User: How does a binder grip a surface that mixes acidic side chains, which are costly to take out of water, with tyrosines and greasy residues? That is the problem at a site of loops and helices on a DUF4303 domain-containing protein from a Planctomycetaceae bacterium.

The target: MTIDATLTELIYDSSVRAFRHWRTANPTERVFAFALSTLDDAIYVNANVNSEESHRRRLAERNLEPDSAYGRETKWGPWEWENEYTGQVHFAPVDERLKQMYEHCADGEFGRFRTTVFDSMLQALLKLRENSIVTNNGDPTGIVMFATIYDSFDAESLHRKSAELLNAPDIISELISVIGG

The starting nanobody: QVQLVESGGGLVQAGGSLRLSCAASGRTSRLFSMGWFRQAQGKEREFVATILRFRPFDYYTNSVKGRFTISRDDATNTVYLQMNSLKPEDTAIYYCAAVERRISLRNWKPERVDYWGQGTQVTVSS

Computed backbone of the complex, before any changes:
């Protein structure tokens, strides 16, 4: 396991700023999910927020029933969320670190670069959980946190690992059912 | 429901420069990345360059690295291709392309493109 402490700290700090930015813009919304996302080539990290209000708006916009297969995908797939890429302006320091890491990546070490980014995302999420950053009026209860990779064969593994690492078992059953299909 | 409009093509001497623009309009909020393909007479459409919507990450085909620079204006959903040190083999129709899917920039292929522009001719004379 290779963790980049600098990248981890940057992701954590950027996530704090991103969540607080979202909360300032949405003072009354009830957050129920917070996720970090990346691509298969790990070239960025983004924060994503889902709230009861924004999820309801997205379901209505797409004419979806909450309990349908597409309704559940909309609930737990950050690529479907109204607040995908939350506070992305705050991730400029993460972008710069990733660029430095990538530019120094030797031939054949791309897989190691990818796993370092994934592991740093998980460590940042764990720190966000431990410090109770993502809350409803200071209450972190019932908020699911996870990581995902868009367009990747590794997505299911990271999704499940992060969900199980970061959350009490009783709040992830619906998320896990979407992962397993 | 996205329209792509290219501009900036033309005729230029070898060694010269051109700057292409592509403005996206319509339901642009779902766009993930934008970029350029080109098609020379009698050849298949080939990838040139792409850039992520809200991140400073770009990717280029090998034959243009160091000569071409892709950039974007996020506020206007416009991408630019600065083409320097042009060679006759750069002569082609250049097509703007946009992708909604969250695919890696290294995996840009014509069959994964969601929207195409009509193309702009670039001709590089000897």

Expert: It has to balance nonpolar packing against the needs of the polar groups it covers. Every structure and shift in binding here is computed, not measured. Numbering runs sequentially along each chain, with no antibody scheme. Changes are always to the nanobody, each design being built on and compared with the best so far, the incumbent.

User: If we swap in F57L/S104H, does the binder hold on any differently?

Expert: Yes, it is predicted to lose hold. In CDR2, F57 rests against target I43, Y44 and D95, while S104 in CDR3 hydrogen-bonds to the backbone of target D41. The new design has no reliable pose, and the two effects cannot be separated.

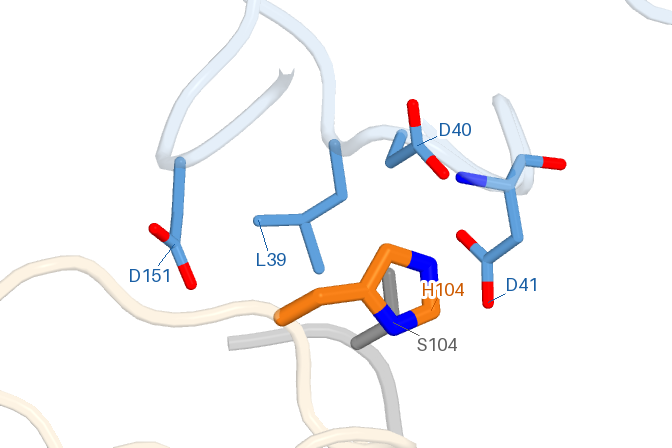
S104H near target D40, D41 and D151, with the old side chain gray, the new one orange and target residues blue. In every panel, a dashed line is a polar contact in that particular model; a bond that most other predictions lack is treated as absent in the text.

User: Tell me if S104Y compromises binding.

Expert: Yes, predicted binding is compromised. Serine fits closely against target D41, whereas the tyrosine design finds no convincing placement. A ring may be too bulky so near the target's backbone.

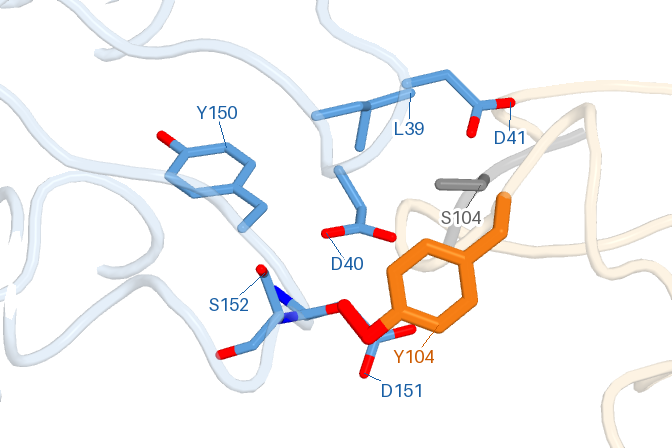
S104Y beside target D40, D41, Y150 and D151.

User: What happens when the binder carries R30F?

Expert: Computed binding stays about level. R30 in CDR1 sits near another positive charge, target R62. Phenylalanine removes that pairing but makes no lasting contact, and the starting design remains the incumbent.

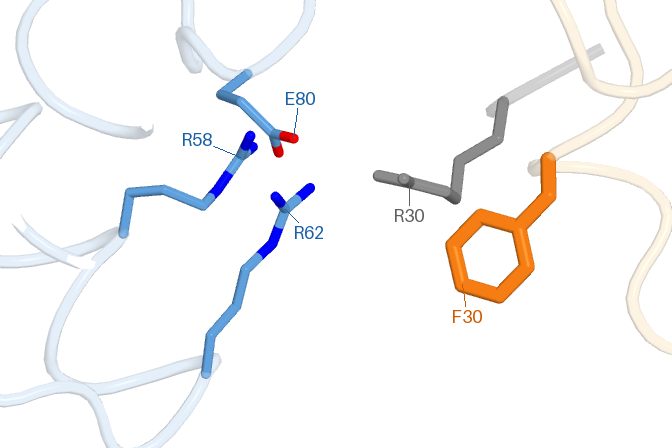
R30F with target R58, R62 and E80.

User: Would F32Y/R106E be expected to raise or lower binding?

Expert: Lower it, the prediction says. F32 in CDR1 nestles among target L39, Y44 and Y85. R106 in CDR3 hydrogen-bonds to target Y102 and leans on target F110. No dependable pose emerges, and either change could be responsible.

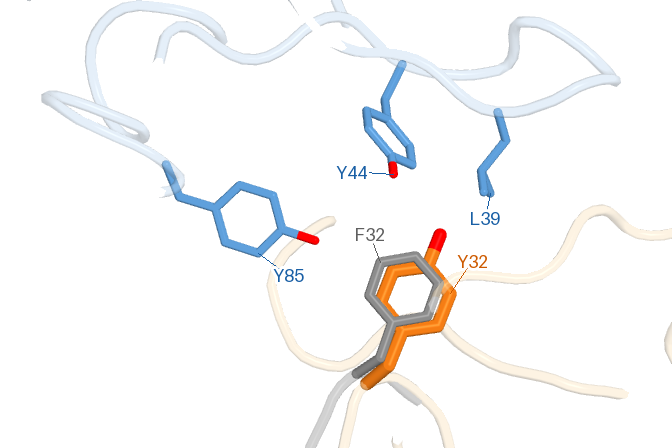
F32Y among target L39, Y44 and Y85.

User: Does F57Y/S104L alter the binder's hold?

Expert: Yes, its modelled hold weakens, and its placement is uncertain. Tyrosine adds a hydroxyl to the ring lying against target I43 and Y44. Leucine cannot make serine's hydrogen bond to target D41 and may crowd it, though neither change is isolated.

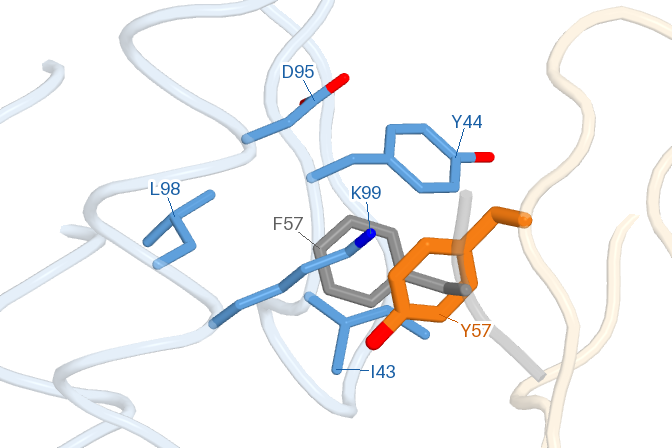
F57Y beside target I43, Y44, D95 and K99.

User: Tell me if I103N/S104I compromises binding.

Expert: It does, in the prediction. I103 in CDR3 touches target D151, and S104 meets target D41; their replacements cannot be placed with confidence. Branched isoleucine may fit poorly at 104, but the polar asparagine could also contribute.

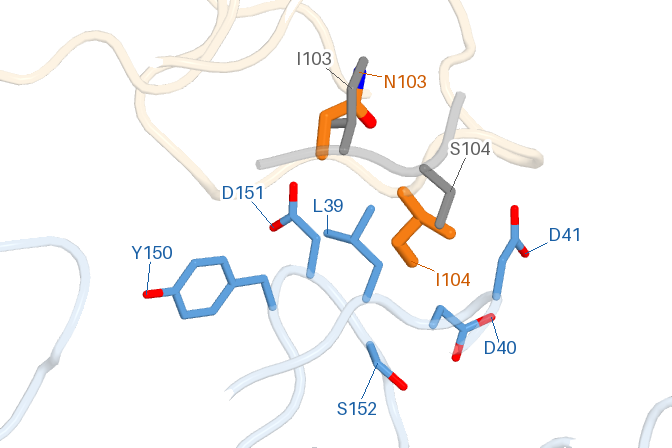
I103N/S104I near target D40, D41 and D151.

User: What happens to binding with R53I/R102K?

Expert: Predicted binding improves, making this the incumbent. Position 53 in CDR2 has no stable target contact before or after. In CDR3, lysine keeps arginine's salt bridge to target E84 and its contact with target Y150, but packs against target Y85 instead of hydrogen-bonding to it.

Elsewhere, binder F54 settles onto target Y44 and Y85, binder R55 shifts its packing from target Y44 to D95, and binder R30 no longer sits near target R62. The benefit may lie in this rearrangement, and neither change can claim it alone.

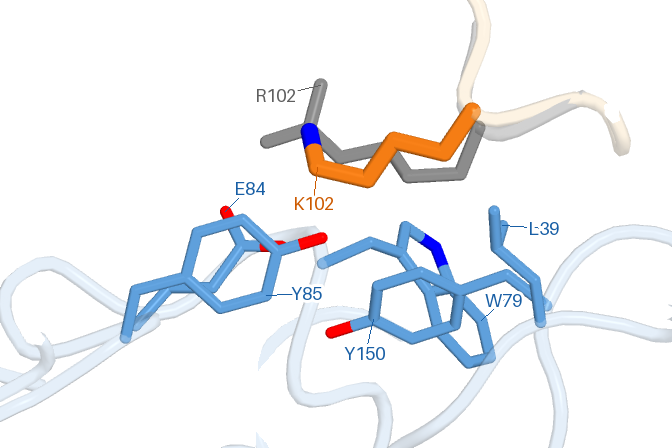
R102K among target E84, Y85 and Y150.

User: Relative to this incumbent, would L52W raise or lower binding?

Expert: It is expected to lower it sharply. L52 in CDR2 only grazes target I43 and Y44, yet tryptophan leaves no credible pose. Light contact apparently need not mean room for a large ring.

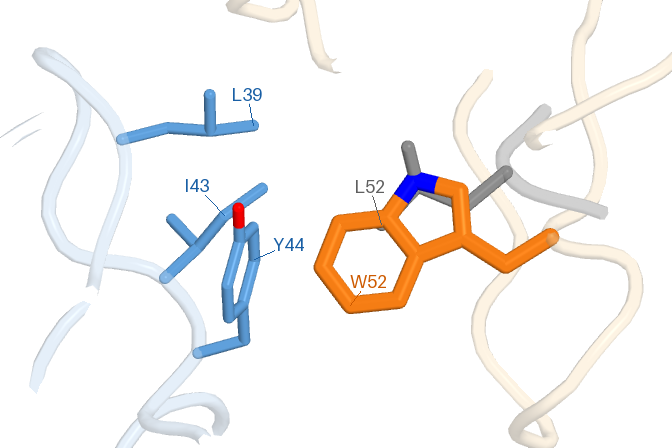
L52W beside target L39, I43 and Y44.

User: If we swap in K102M/S104R, is the hold any different?

Expert: Yes, the predicted hold is far weaker, with no settled pose. Methionine cannot keep lysine's salt bridge to target E84. Arginine might seem suited to acidic target D41, but it is much larger than the serine there. Either change could hurt.

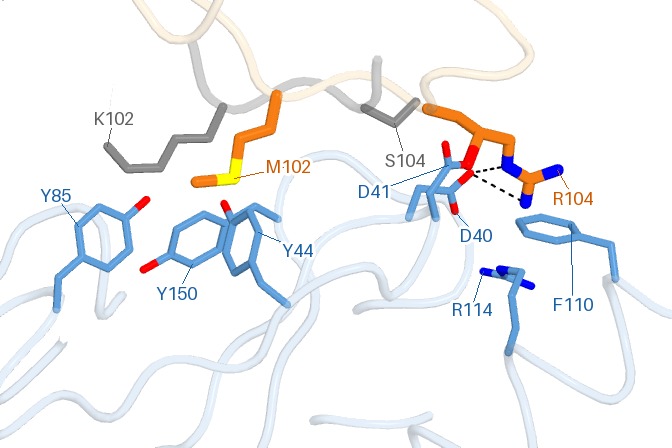
K102M/S104R with target D40, D41, Y85 and Y150.

User: Tell me if F54L/K102P compromises binding.

Expert: No, modelled binding is about intact, and the incumbent stays. Leucine keeps contact with target Q88 but leaves target Y44 and Y85. Proline keeps target Y150 but gives up target Y85 and the E84 salt bridge. New contacts may compensate: binder R55 lies against target Y44 and Q88, and the backbone of binder S104 hydrogen-bonds to target D151.

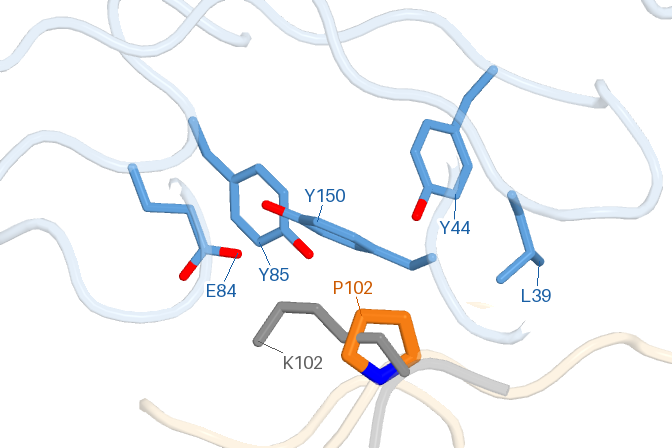
K102P near target E84, Y85 and Y150.

User: What happens when the binder carries R106E alone?

Expert: Predicted binding deteriorates greatly. Arginine lies against target D41 and F110 and hydrogen-bonds to target Y102. Glutamate yields no trustworthy pose, plausibly because it is shorter and brings negative charge to an acidic loop.

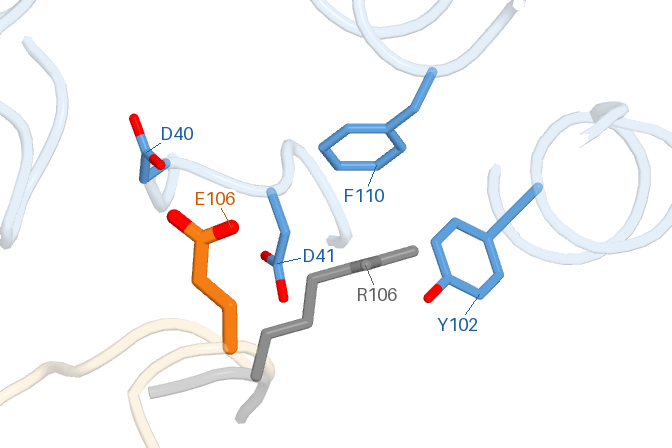
R106E beside target D41, Y102 and F110.

User: Would S104F be expected to raise or lower binding?

Expert: Lower it by a wide margin, as computed. Serine tucks against target D41, while the phenylalanine design cannot be reliably positioned. As with tyrosine, crowding is the likely cause.

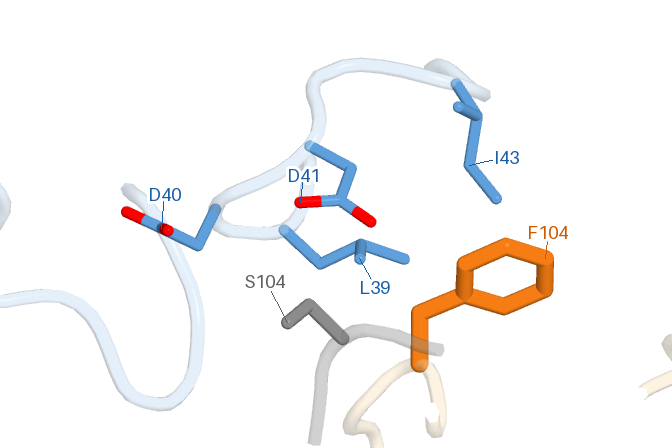
S104F near target D40, D41 and I43.

User: Does the binder hold on differently with R106Y?

Expert: Yes, it is predicted to loosen, and its pose is unresolved. A ring could in principle pack against target F110, but probably cannot reproduce arginine's flexible reach to target Y102 or its charge near target D41.

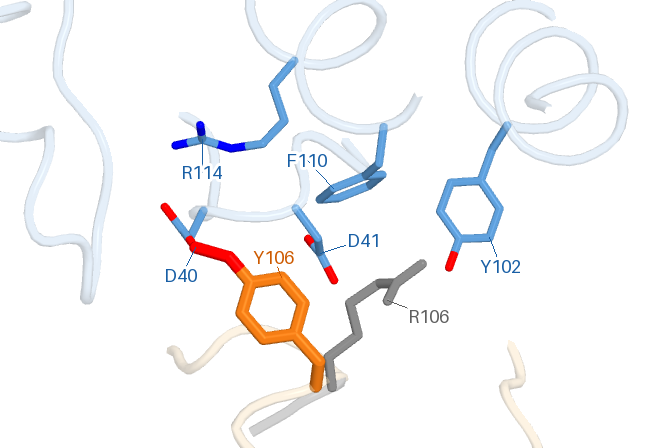
R106Y with target D41, Y102 and F110.

User: Tell me if F32L/R106F compromises binding.

Expert: Yes, severely in the prediction, leaving no clear pose. Leucine removes the ring among target L39, Y44 and Y85, and phenylalanine cannot hydrogen-bond to target Y102. Each one's share of the loss is unknown.

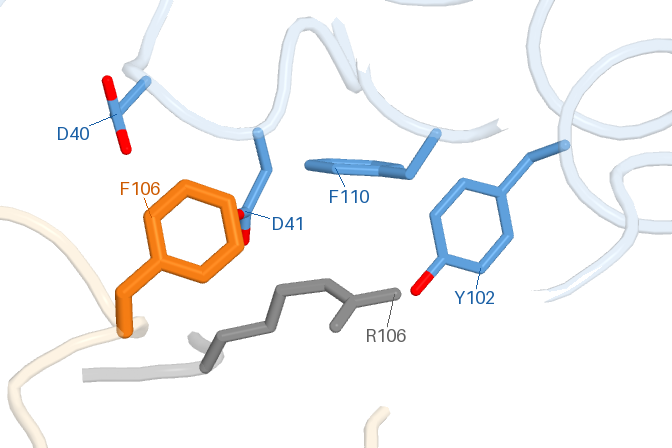
R106F laid onto the earlier design's pose, near target D41, Y102 and F110.

User: What happens to binding with F57Y/L105Q?

Expert: Computed binding deteriorates. In the incumbent, F57 touches target I43 and Y102, while L105 in CDR3 covers target I43 and hydrogen-bonds through its backbone to target D41. Both changes add polarity around that greasy isoleucine, a possible explanation, although the new pose is too uncertain to show it.

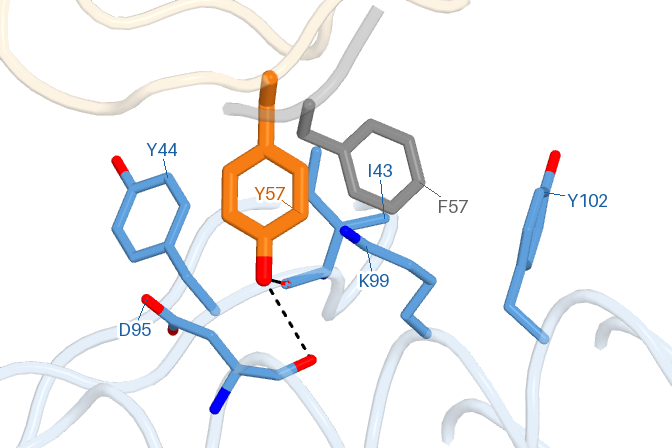
F57Y beside target I43, K99 and Y102.

User: Would F54I/D58E raise or lower binding?

Expert: It is expected to raise it, and this becomes the incumbent. Isoleucine keeps contact with target Y44 and Y85 while releasing target Q88. In CDR2, D58 has no regular partner, but glutamate, one carbon longer, forms a salt bridge with target K99. Binder R55 also regains target Y44, and binder F32 leaves target Y85. The bridge is a plausible contributor, though the changes come together.

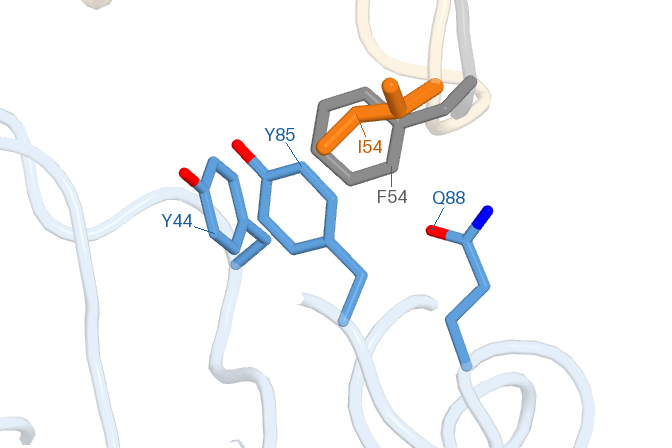
F54I among target Y44, Y85 and Q88.

User: If we swap in F32H, does the binder hold on any differently?

Expert: Yes, it is predicted to hold on far better, and the change is kept. Phenylalanine simply presses against target L39 and Y44. Histidine preserves the first contact and hydrogen-bonds to the tyrosine, while binder R106 loses its contact with target D41. A compact polar ring seems to suit a spot that offers both a greasy surface and a hydrogen-bonding partner.

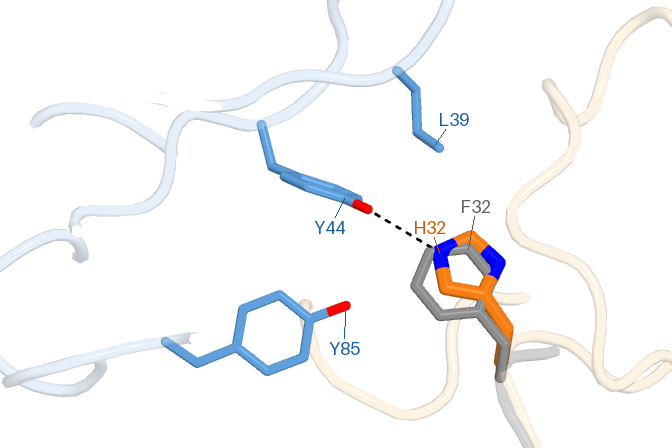
F32H among target L39, Y44 and Y85.

User: Which design is best overall?

Expert: The one carrying F32H/R53I/F54I/D58E/R102K, which has a confidently modelled interface and far better predicted binding than the start.

Its sequence: QVQLVESGGGLVQAGGSLRLSCAASGRTSRLHSMGWFRQAQGKEREFVATILIIRPFEYYTNSVKGRFTISRDDATNTVYLQMNSLKPEDTAIYYCAAVERKISLRNWKPERVDYWGQGTQVTVSS

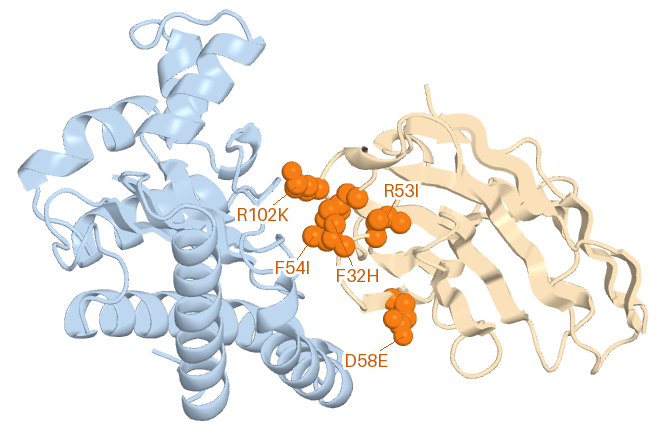
The whole final complex, with the target pale blue, the binder pale orange and side chains that differ from the start as orange spheres.

User: What does this target want from a binder?

Expert: The predictions favor nonpolar packing combined with well-placed polar partners. Binder L52, I54, F57 and L105 cover the patch formed by target I43, Y44 and Y85. Histidine at binder position 32, the clearest single gain, adds a hydrogen bond to target Y44.

They also favor complementary charges: binder R55 with target D95, binder R101 and R112 with target D151, and binder E58 with target K99. Binder K102 pairs with target E84, though one design fares about as well without that bridge. In CDR3, a small serine at 104 fits against target D40 and D41, and arginine at 106 reaches target Y102 and F110.

The predictions argue against large rings at binder positions 52 and 104, and against glutamate or tyrosine at 106. Other bulky residues at 104 and added polarity at 57 or 105 also look unfavorable, but that evidence comes only from paired changes.